# Antibody Fv designs against the phycobilisome degradation protein NblA

Target, NblA from an unclassified Leptolyngbyaceae (possibly a single domain): MYAQATLPFPLSEQLVDEIRLSRKITRQNQWLLMRLLSNQLELNTHQAALVRKMHEWLQQGRVRVVD

Starting Fv, heavy and light variable domains: VH: EVQLLESGGGLVQPGGSLRLSCAASGFTFSSYGMSWVRQAPGKGLEWVSAINSSGGSTYYADSVKGRFTISRDNSKNTLYLQMNSLRAEDTAVYYCAKDLSNRGLISFWGQGTLVTVSS VL: DIQMTQSPSSLSASVGDRVTITCRASQSIPDGLNWYQQKPGKAPKLLIYANDILKSGVPSRFSGSGSGTDFTLTISSLQPEDFATYYCQQDYSDLLTFGQGTKVEIK

Backbone model:
Amino acid sequence: MYAQATLPFPLSEQLVDEIRLSRKITRQNQWLLMRLLSNQLELNTHQAALVRKMHEWLQQGRVRVVD
Amino acid sequence: EVQLLESGGGLVQPGGSLRLSCAASGFTFSSYGMSWVRQAPGKGLEWVSAINSSGGSTYYADSVKGRFTISRDNSKNTLYLQMNSLRAEDTAVYYCAKDLSNRGLISFWGQGTLVTVSS
Amino acid sequence: DIQMTQSPSSLSASVGDRVTITCRASQSIPDGLNWYQQKPGKAPKLLIYANDILKSGVPSRFSGSGSGTDFTLTISSLQPEDFATYYCQQDYSDLLTFGQGTKVEIK
């Protein structure tokens, strides 16, 4: 079952920690992360920190994209 | 809203056994890892054990491995710690803890239950 | 095991002070350093995780920094409710460990 575009991106502390622990991000979630990084949506300070941290992990090769 | 209520603490002799329970409410219990952390009187925090959301993976500190068993019943929203071969150094407040996701990063703590191991 | 050493063991400070607590790991920790606050007679509370992510609901005067082996918790302007004991903790290893704690007291 896919996450549908009818809901906001499921940006949560649980999701971020699951990505950190598993070292994996789905292609769908990576795509949504890239949309958030392009500053197309207003993020509060906490949300921005989560987005920047996941991007950092991808850039460092600590997290890989999976299907 | 998150509530964790520990029970089963008490006074036990060295070599004895005790089973701690933790009743969870206010969150989807089966979606989160759980931990036990202890604190001896006047001392710092010591991680004891963790279990992932399904119960398929368990982790133990070396000080308790082989003596303690963590388990969970997702149908009853309950976490357990079976403590066998208790020693005086196991005396502590034992905290039930909800992980942020699946292992060892604690987002919420119960109030704790005191275990005293003394002759 | 990864040993966590906090410094100082205790400190005295006044309301409004900038407070810095350090944590040193015996091995490199790329992303698994967490900070907890504990008040007497109460359970600990998560402040910061993954080295520097502020837990939702925690005041912005708290911040974490550092990487590798050296980490810092900073309180930019100490408030009366911040007098507590602070613990660092690593979750990078399967054998989770806490620092020994740093007690922050009223001067």
């Amino acid at each position: 079952m896919y996450a549908q575009a009818t809901l906001p991106f499921p940006l949560s502390e649980q999701l971020v920690d699951e990505i950190r622990l598993s070292r994996k991000i789905t292609r769908q979630n990576q795509w949504l992360l890239m949309r958030l990084l392009s500053n197309q949506l207003e993020l509060n300070t906490h949300q921005a920190a989560l987005v920047r941290k996941m991007h950092e992990w991808l850039q460092q090769g600590r997290v890989r994209v999976v299907d | 809203e998150v509530q964790l209520l520990e029970s089963g603490g008490g006074l036990v002799q060295p070599g004895g056994s005790l089973r701690l329970s933790c009743a969870a409410s206010g969150f989807t219990f089966s979606s989160y890892g759980m931990s036990w952390v202890r604190q001896a009187p006047g001392k710092g925090l010591e991680w004891v054990s963790a279990i992932n959301s399904s119960g398929g993976s368990t982790y133990y500190a070396d000080s308790v491995k082989g003596r303690f068993t963590i388990s969970r019943d997702n149908s009853k929203n309950t976490l357990y710690l079976q403590m066998n071969s208790l020693r005086a150094e196991d005396t502590a407040v034992y905290y039930c803890a909800k992980d942020l996701s699946n292992r060892g990063l604690i987002s919420f703590w119960g109030q704790g239950t005191l275990v005293t191991v003394s002759s | 095991d990864i040993q966590m050493t906090q410094s100082p063991s205790s400190l005295s400070a006044s309301v409004g002070d900038r407070v810095t607590i350090t944590c040193r790991a015996s091995q490199s920790i790329p992303d698994g350093l967490n900070w907890y606050q504990q008040k007497p007679g109460k359970a600990p509370k998560l402040l910061i995780y993954a080295n520097d992510i502020l837990k939702s609901g925690v005041p912005s005067r708290f911040s974490g920094s550092g990487s590798g082996t050296d980490f810092t918790l900073t309180i930019s302007s100490l408030q009366p409710e911040d007098f507590a004991t602070y613990y660092c903790q690593q979750d990078y290893s399967d054998l989770l460990t806490f620092g020994q704690g740093t007690k922050v007291e009223i001067k």

The site was mostly helical. One stretch of the target presented Glu13, Gln14, Val16, Asp17, Glu18, Arg20 and Leu21, and another presented His46, Leu50, Lys53, Trp57 and Gln60, with Arg23 and Arg62 in loops. At the start, the heavy chain faced the acidic end, around Asp17 and Glu18. The light chain reached from Glu13 past His46 and Lys53 to the arginines.

All structures and effects on binding were computed, and none was measured. Numbering is sequential along each chain, not by an antibody scheme. Antibody residues are marked heavy or light, and the others belong to the target. Each design was made from the working design, the best up to that point, and compared with it.

1. With heavy Ser31→Tyr, Leu100→Asn and Ser101→Asn, the predicted affinity was far lower than that of the starting Fv. Heavy Ser31 had hydrogen-bonded to Gln14 through the backbone. In CDR-H3, heavy Leu100 had lain against Glu13 and Asp17, while heavy Ser101 bonded to Asp17 and touched Glu18. The variant could not be placed reliably on the target, so the loss could not be traced to one edit. All were dropped.

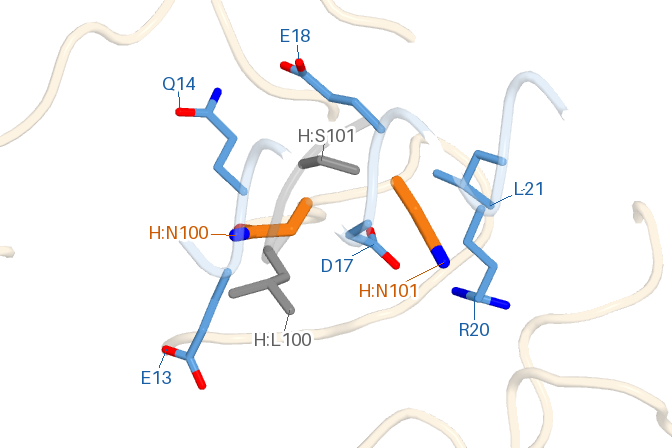
Heavy Leu100→Asn and Ser101→Asn overlaid on the earlier pose near Glu13, Asp17 and Glu18, with old side chains gray, new ones orange and target residues blue. Each close-up shows one of several predicted models, with close polar atoms joined by dashes; the description keeps to bonds found in a majority of the models.

2. Light Tyr92→Glu was expected to improve binding. The tyrosine, in CDR-L3, had only grazed target Arg23, whereas the glutamate formed a salt bridge with it. An acid probably suited this arginine-rich edge better than a neutral ring did. The edit entered the working design.

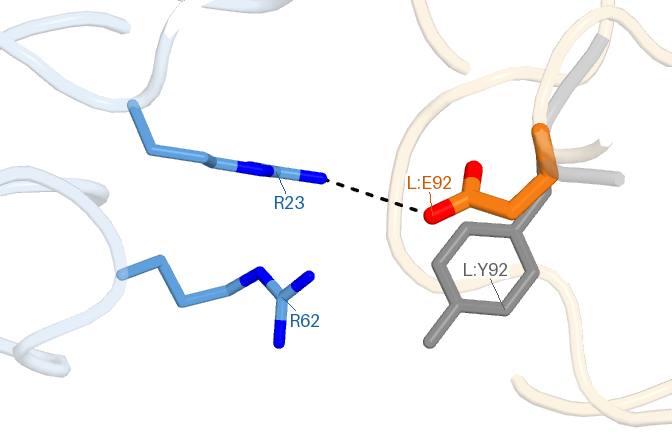
Light Tyr92→Glu with target Arg23 and Arg62.

3. What heavy Ser53→Arg and light Tyr49→Phe did to predicted binding was strengthen it. In CDR-H2, a serine with no lasting contact became an arginine long enough to pair with target Glu18. Light Phe49, in the framework, still rested on Glu13 but lacked the tyrosine's hydrogen bond, and light Ser56 also lost a bond to Glu13. Light Asp31 gained contact with Trp57 while giving up its salt bridge and backbone bond to Arg20, and light Asp91 came close to the like-charged Asp17. This comparison could not divide the credit, and both edits were kept.

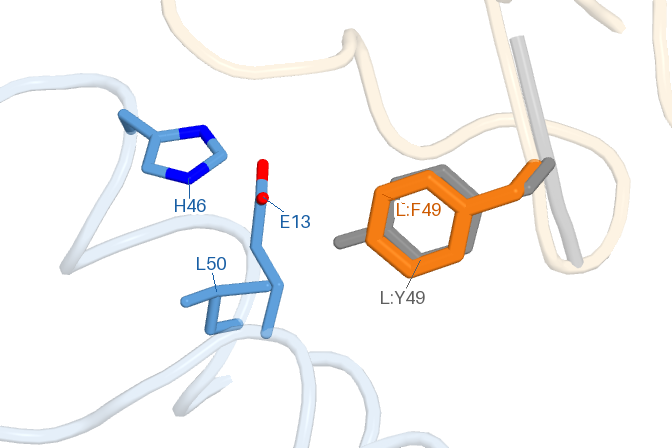
Light Tyr49→Phe with target Glu13, His46 and Leu50.

4. What heavy Leu100→Ile and light Leu54→Tyr did, basically, was reduce modelled binding sharply. Heavy Leu100 had covered Glu13 and Asp17, and light Leu54 in CDR-L2 had made a backbone hydrogen bond to His46. No dependable pose emerged. Isoleucine branches nearer the backbone and tyrosine is bulkier, so either might have disturbed its loop. Neither was kept.

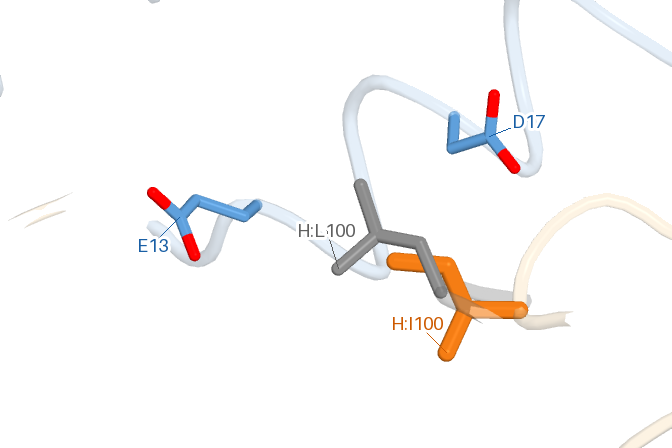
Heavy Leu100→Ile overlaid on the earlier pose, with target Glu13 and Asp17.

5. Heavy Leu105→Pro and light Asp31→Glu made predicted binding much weaker. Heavy Leu105 had only skimmed Asp17 and Arg20, but light Asp31 in CDR-L1 had bridged to Arg23 and Arg62, bonded to Trp57 and leaned on Arg20. The variant's position on the target was uncertain. The longer acid may have overshot those partners, or proline may have bent CDR-H3. The working design was unchanged.

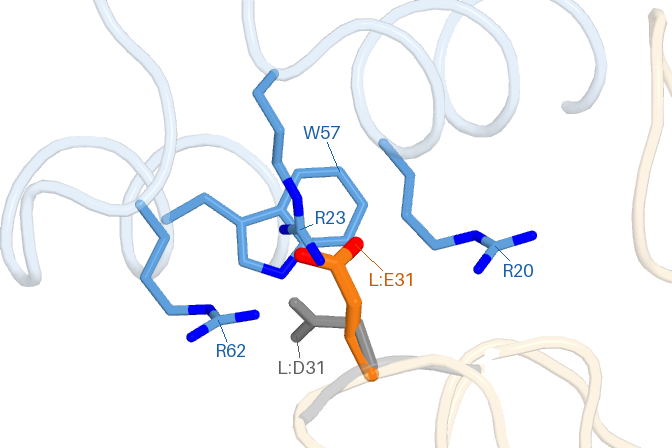
Light Asp31→Glu overlaid on the earlier pose, among target Arg20, Arg23, Trp57 and Arg62.

6. The variant with heavy Ser31→Lys and light Pro30→Phe seemingly had higher affinity, by prediction, than the working design. Heavy Lys31 lost the backbone bond to Gln14 and only brushed Gln14 and Glu18, though its charge may have suited that acidic neighbourhood. Light Phe30 lay against Arg62 as the proline had, offering a flat ring of the kind that arginine often favours. Light Asp31 regained its salt bridge to Arg20, while light Glu92 lost its own to Arg23. Both edits were carried forward, their separate effects unknown.

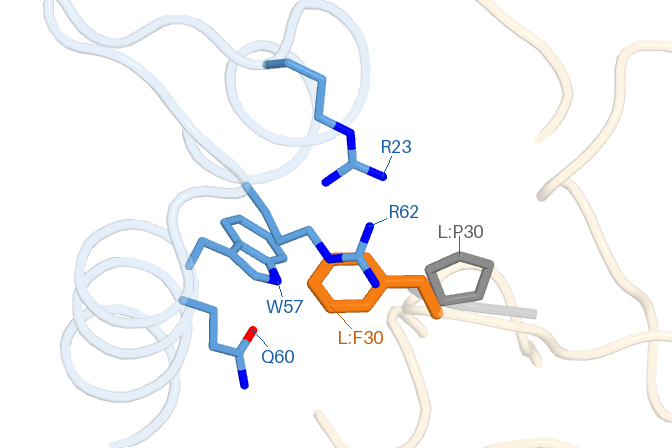
Light Pro30→Phe with target Trp57, Gln60 and Arg62.

7. Heavy Asn102→Ser was expected to weaken binding. The asparagine, in CDR-H3, had made glancing contact with target Asp17, Glu18 and Leu21, and the shorter serine made no stable contact. Even that loose fit seems to have been useful, or the asparagine helped shape the loop. It was retained.

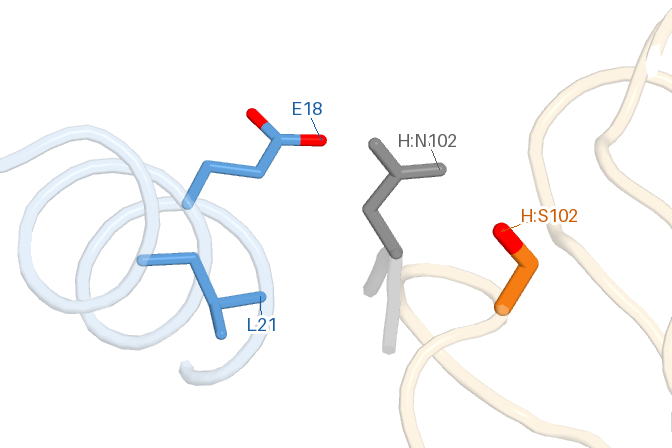
Heavy Asn102→Ser with target Glu18 and Leu21.

8. The predicted effect of heavy Ser101→Thr and Asn102→Ser on binding was to weaken it. Heavy Thr101 kept the hydrogen bond to Asp17 but touched Leu21 in place of Glu18, and heavy Ser102 again sat clear of the target. Heavy Leu100 shifted from Asp17 toward Gln14, and heavy Tyr32 lost its bond to Gln14. Since the serine edit had been unfavourable alone, the threonine was not necessarily harmful, but it did not rescue the pair. Both were dropped.

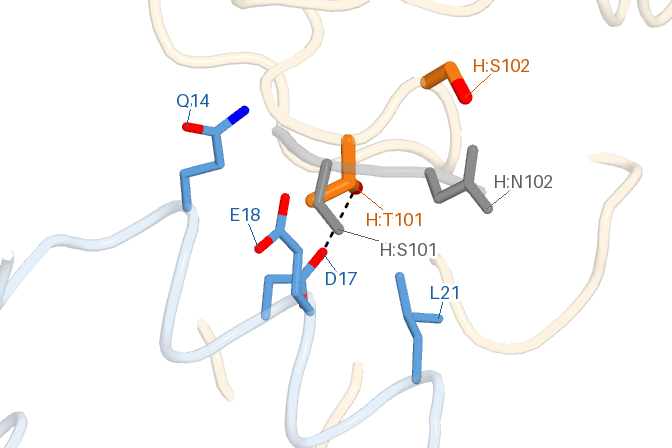
Heavy Ser101→Thr and Asn102→Ser with target Gln14, Asp17, Glu18 and Leu21.

9. What light Phe49→Tyr did, in the model, was reduce binding. Restoring the hydroxyl brought back the hydrogen bonds to Glu13 from both this residue and light Ser56, so the contacts did not explain the result. Perhaps shedding water from these polar groups cost more than the bonds repaid. This lone reversal suggested that phenylalanine had contributed in design 3, and it stayed.

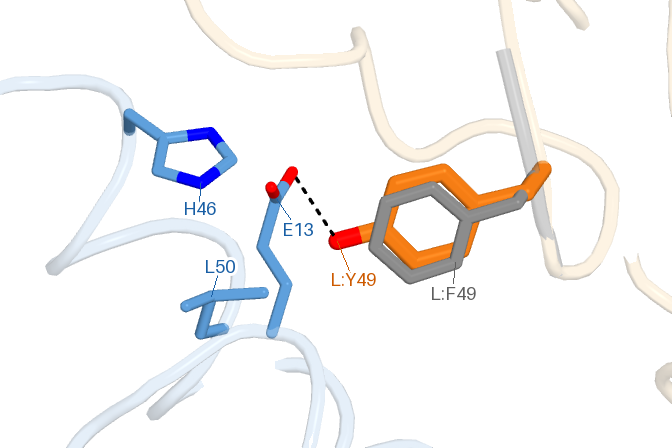
Light Phe49→Tyr with target Glu13, His46 and Leu50.

10. Heavy Arg103→Asn, light Gly32→Lys and light Ser56→Val made computed binding far weaker. Heavy residue 103 lost its faint contact with Leu21, while light Val56 kept the backbone bond to Glu13 and added side-chain contact. Light Lys32 brought a positive charge close to Arg20 and Arg23, and its neighbour, light Asp31, lost its salt bridges to both and paired with Lys53 instead. Repulsion was a plausible cause, although the lysine was not tested alone. None was kept.

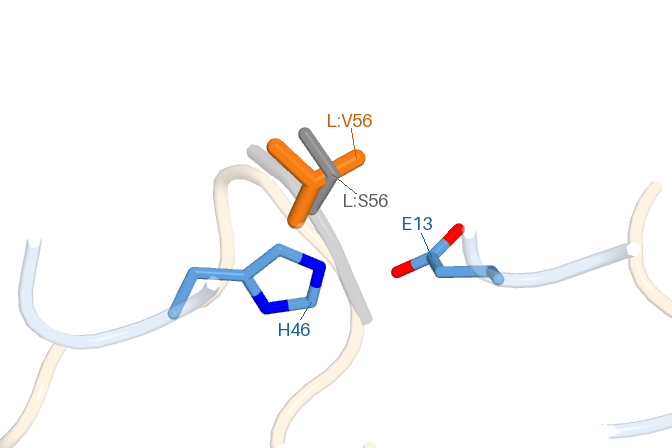
Light Ser56→Val with target Glu13 and His46.

11. With heavy Asn102→Asp and light Phe30→Arg, predicted affinity was far below that of the working design. Light Arg30 gave up the contact with Arg62 and sat near the like-charged Arg23. Heavy Asp102 only grazed Leu21, and heavy Ser101 came away from Glu18. Each edit put a charge by a patch of the same sign, so either could have been costly. Both were dropped.

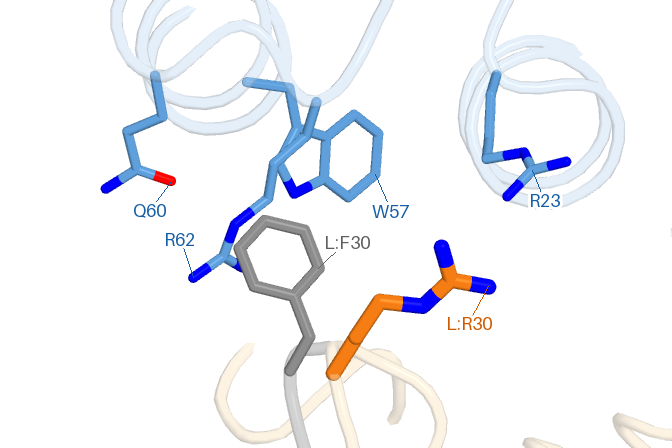
Light Phe30→Arg with target Arg23, Trp57, Gln60 and Arg62.

12. Heavy Tyr32→Leu, heavy Ile106→Ser and light Lys55→His were expected to improve binding. Heavy Leu32 stayed against Gln14 without the tyrosine's hydrogen bond, and heavy residue 106 had no regular target contact before or after. Light His55 remained against Glu13, with a hydrogen bond replacing the lysine's salt bridge, and light Ser56 lost touch with His46. These contacts offered no clear reason for the gain. All three edits joined the working design.

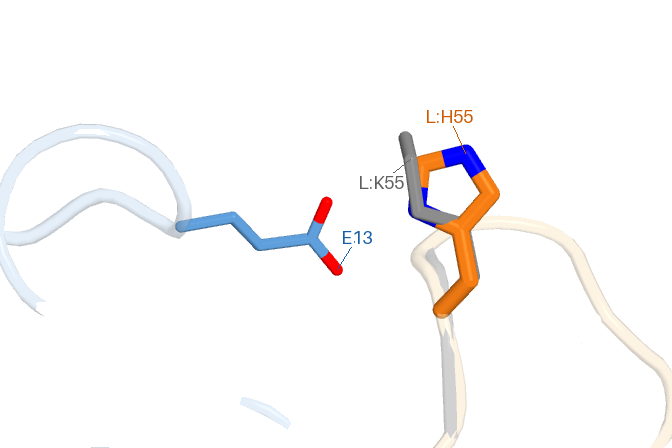
Light Lys55→His with target Glu13.

13. What heavy Arg53→Phe, light Phe49→Tyr and light Ala50→Lys did to predicted binding was weaken it greatly. No trustworthy pose was obtained. The edits removed the charge that paired with Glu18, repeated the reversal of design 9, and put a lysine where light Ala50 had bonded through the backbone to target Lys53. Any of these could have contributed, and none was kept.

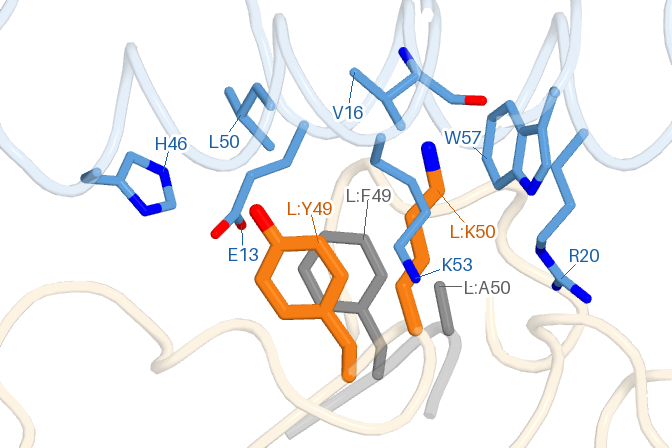
Light Ala50→Lys and Phe49→Tyr overlaid on the earlier pose, with target Glu13, Arg20, Leu50 and Lys53.

14. What light Asp31→Ser, Phe49→Leu and Leu54→Arg did, basically, was cut modelled binding severely. The variant had no well-defined pose. Serine could not supply the charge with which light Asp31 had held Arg20 and Arg23, which may have mattered, but the ring on Glu13 and the residue bonded to His46 changed too. The working design stood.

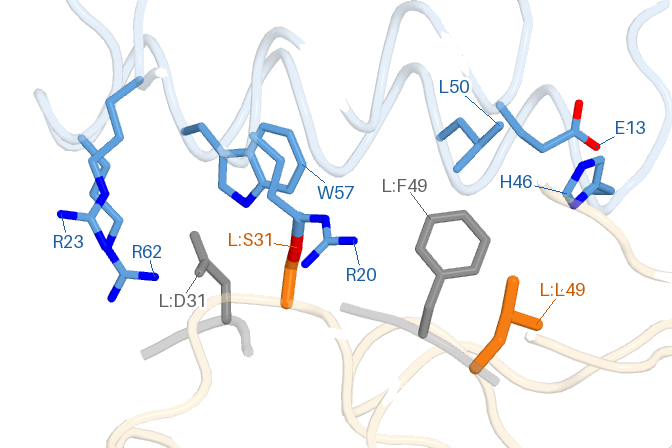
Light Asp31→Ser and Phe49→Leu with target Glu13, Arg20, Arg23 and Trp57.

15. Heavy Leu32→Pro, light Phe30→Gln and light Asp31→Tyr made predicted binding much weaker. Previously, heavy Leu32 had rested on Gln14, light Phe30 on Gln60 and Arg62, and light Asp31 among Arg20, Arg23 and Trp57. The new arrangement could not be modelled with confidence. Losing the ring and the acid together may have undone the fit of CDR-L1, though proline could also have distorted CDR-H1. All were dropped.

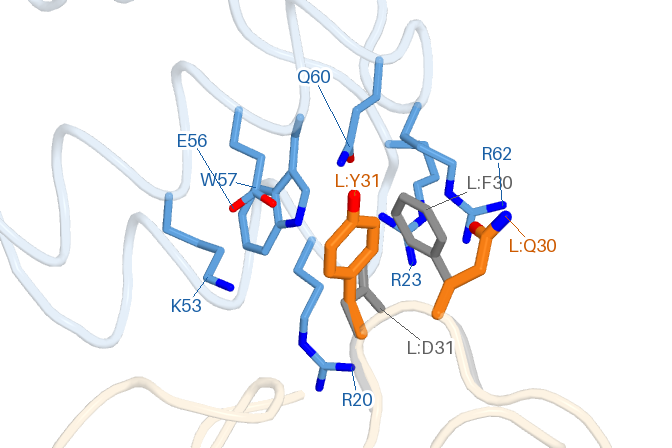
Light Asp31→Tyr and Phe30→Gln overlaid on the earlier pose, with target Arg20, Arg23, Trp57, Gln60 and Arg62.

16. The variant with heavy Asn102→Asp and light Ala50→Trp seemingly had far lower predicted affinity than the working design. Light Trp50 kept the backbone bond to Lys53 and reached Val16, Asp17 and Arg20. However, heavy Asp102 lay near the like-charged Glu18, and heavy Arg103 near Arg20. Heavy Leu32, Leu100 and Ser101 lost their packing on Gln14, Asp17 and Glu18 respectively. Repulsion, crowding by the indole, or both may have displaced the heavy loops. Neither edit was kept.

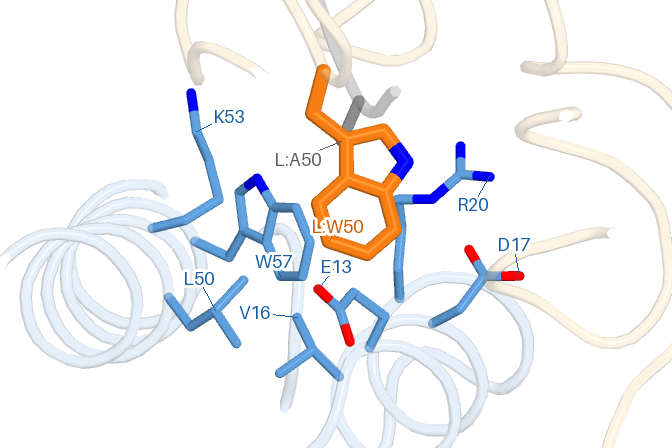
Light Ala50→Trp with target Val16, Asp17, Arg20 and Lys53.

17. Light His55→Tyr and Ser56→Val were expected to weaken binding. Light Tyr55 touched Glu13 without the histidine's hydrogen bond. Light Val56 kept the backbone bond and added contact with Glu13 and His46, while light Asp31 lost its bond to Trp57. The extra packing apparently did not make up for the lost polar contacts, and both edits were dropped.

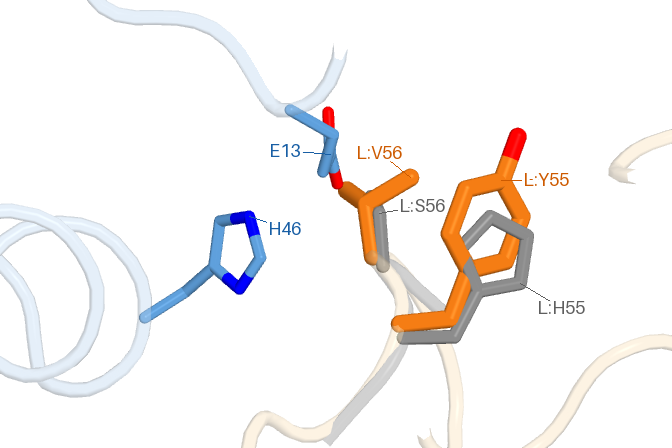
Light His55→Tyr and Ser56→Val with target Glu13 and His46.

Design 12 was the best overall, with a confidently modelled interface and far stronger predicted binding than the starting Fv. It carried heavy Ser31→Lys, Tyr32→Leu, Ser53→Arg and Ile106→Ser, with light Pro30→Phe, Tyr49→Phe, Lys55→His and Tyr92→Glu.

Final sequence: VH: EVQLLESGGGLVQPGGSLRLSCAASGFTFSKLGMSWVRQAPGKGLEWVSAINRSGGSTYYADSVKGRFTISRDNSKNTLYLQMNSLRAEDTAVYYCAKDLSNRGLSSFWGQGTLVTVSS VL: DIQMTQSPSSLSASVGDRVTITCRASQSIFDGLNWYQQKPGKAPKLLIFANDILHSGVPSRFSGSGSGTDFTLTISSLQPEDFATYYCQQDESDLLTFGQGTKVEIK

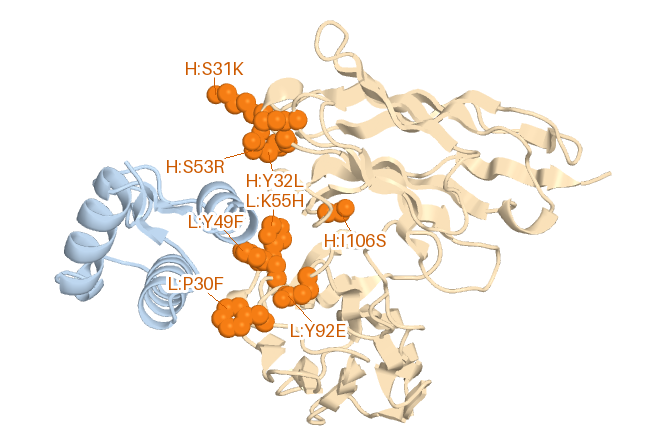
The whole final complex, with the target pale blue, the binder pale orange and side chains that differ from the start as orange spheres.

At the target's basic end, the predictions favoured acids and a ring. Light Asp31 met Arg20, Arg23 and Trp57, light Asp91 paired with Arg20, and light Phe30 covered Gln60 and Arg62. Glutamate was preferred to tyrosine at light 92, although its salt bridge did not persist. Along CDR-L2, light Asp52 paired with Lys53, and light Ile53 lay on Leu50 and Lys53.

At the acidic end, they favoured a long basic side chain at heavy 53 for Glu18, leucines at heavy 32 and 100 against Gln14, Glu13 and Asp17, a small hydroxyl at heavy 101 for Asp17, and asparagine at heavy 102. Beside Glu13, they favoured phenylalanine over tyrosine at light 49, with a polar partner such as histidine at light 55.

The predictions disfavoured designs with a positive charge at light 30 or 32, an acid at heavy 102, a large residue at light 50, or any tested replacement of light Asp31, light Leu54 or heavy Leu100. These warnings all came from combined edits, so they mark risks without proving a cause at any one position.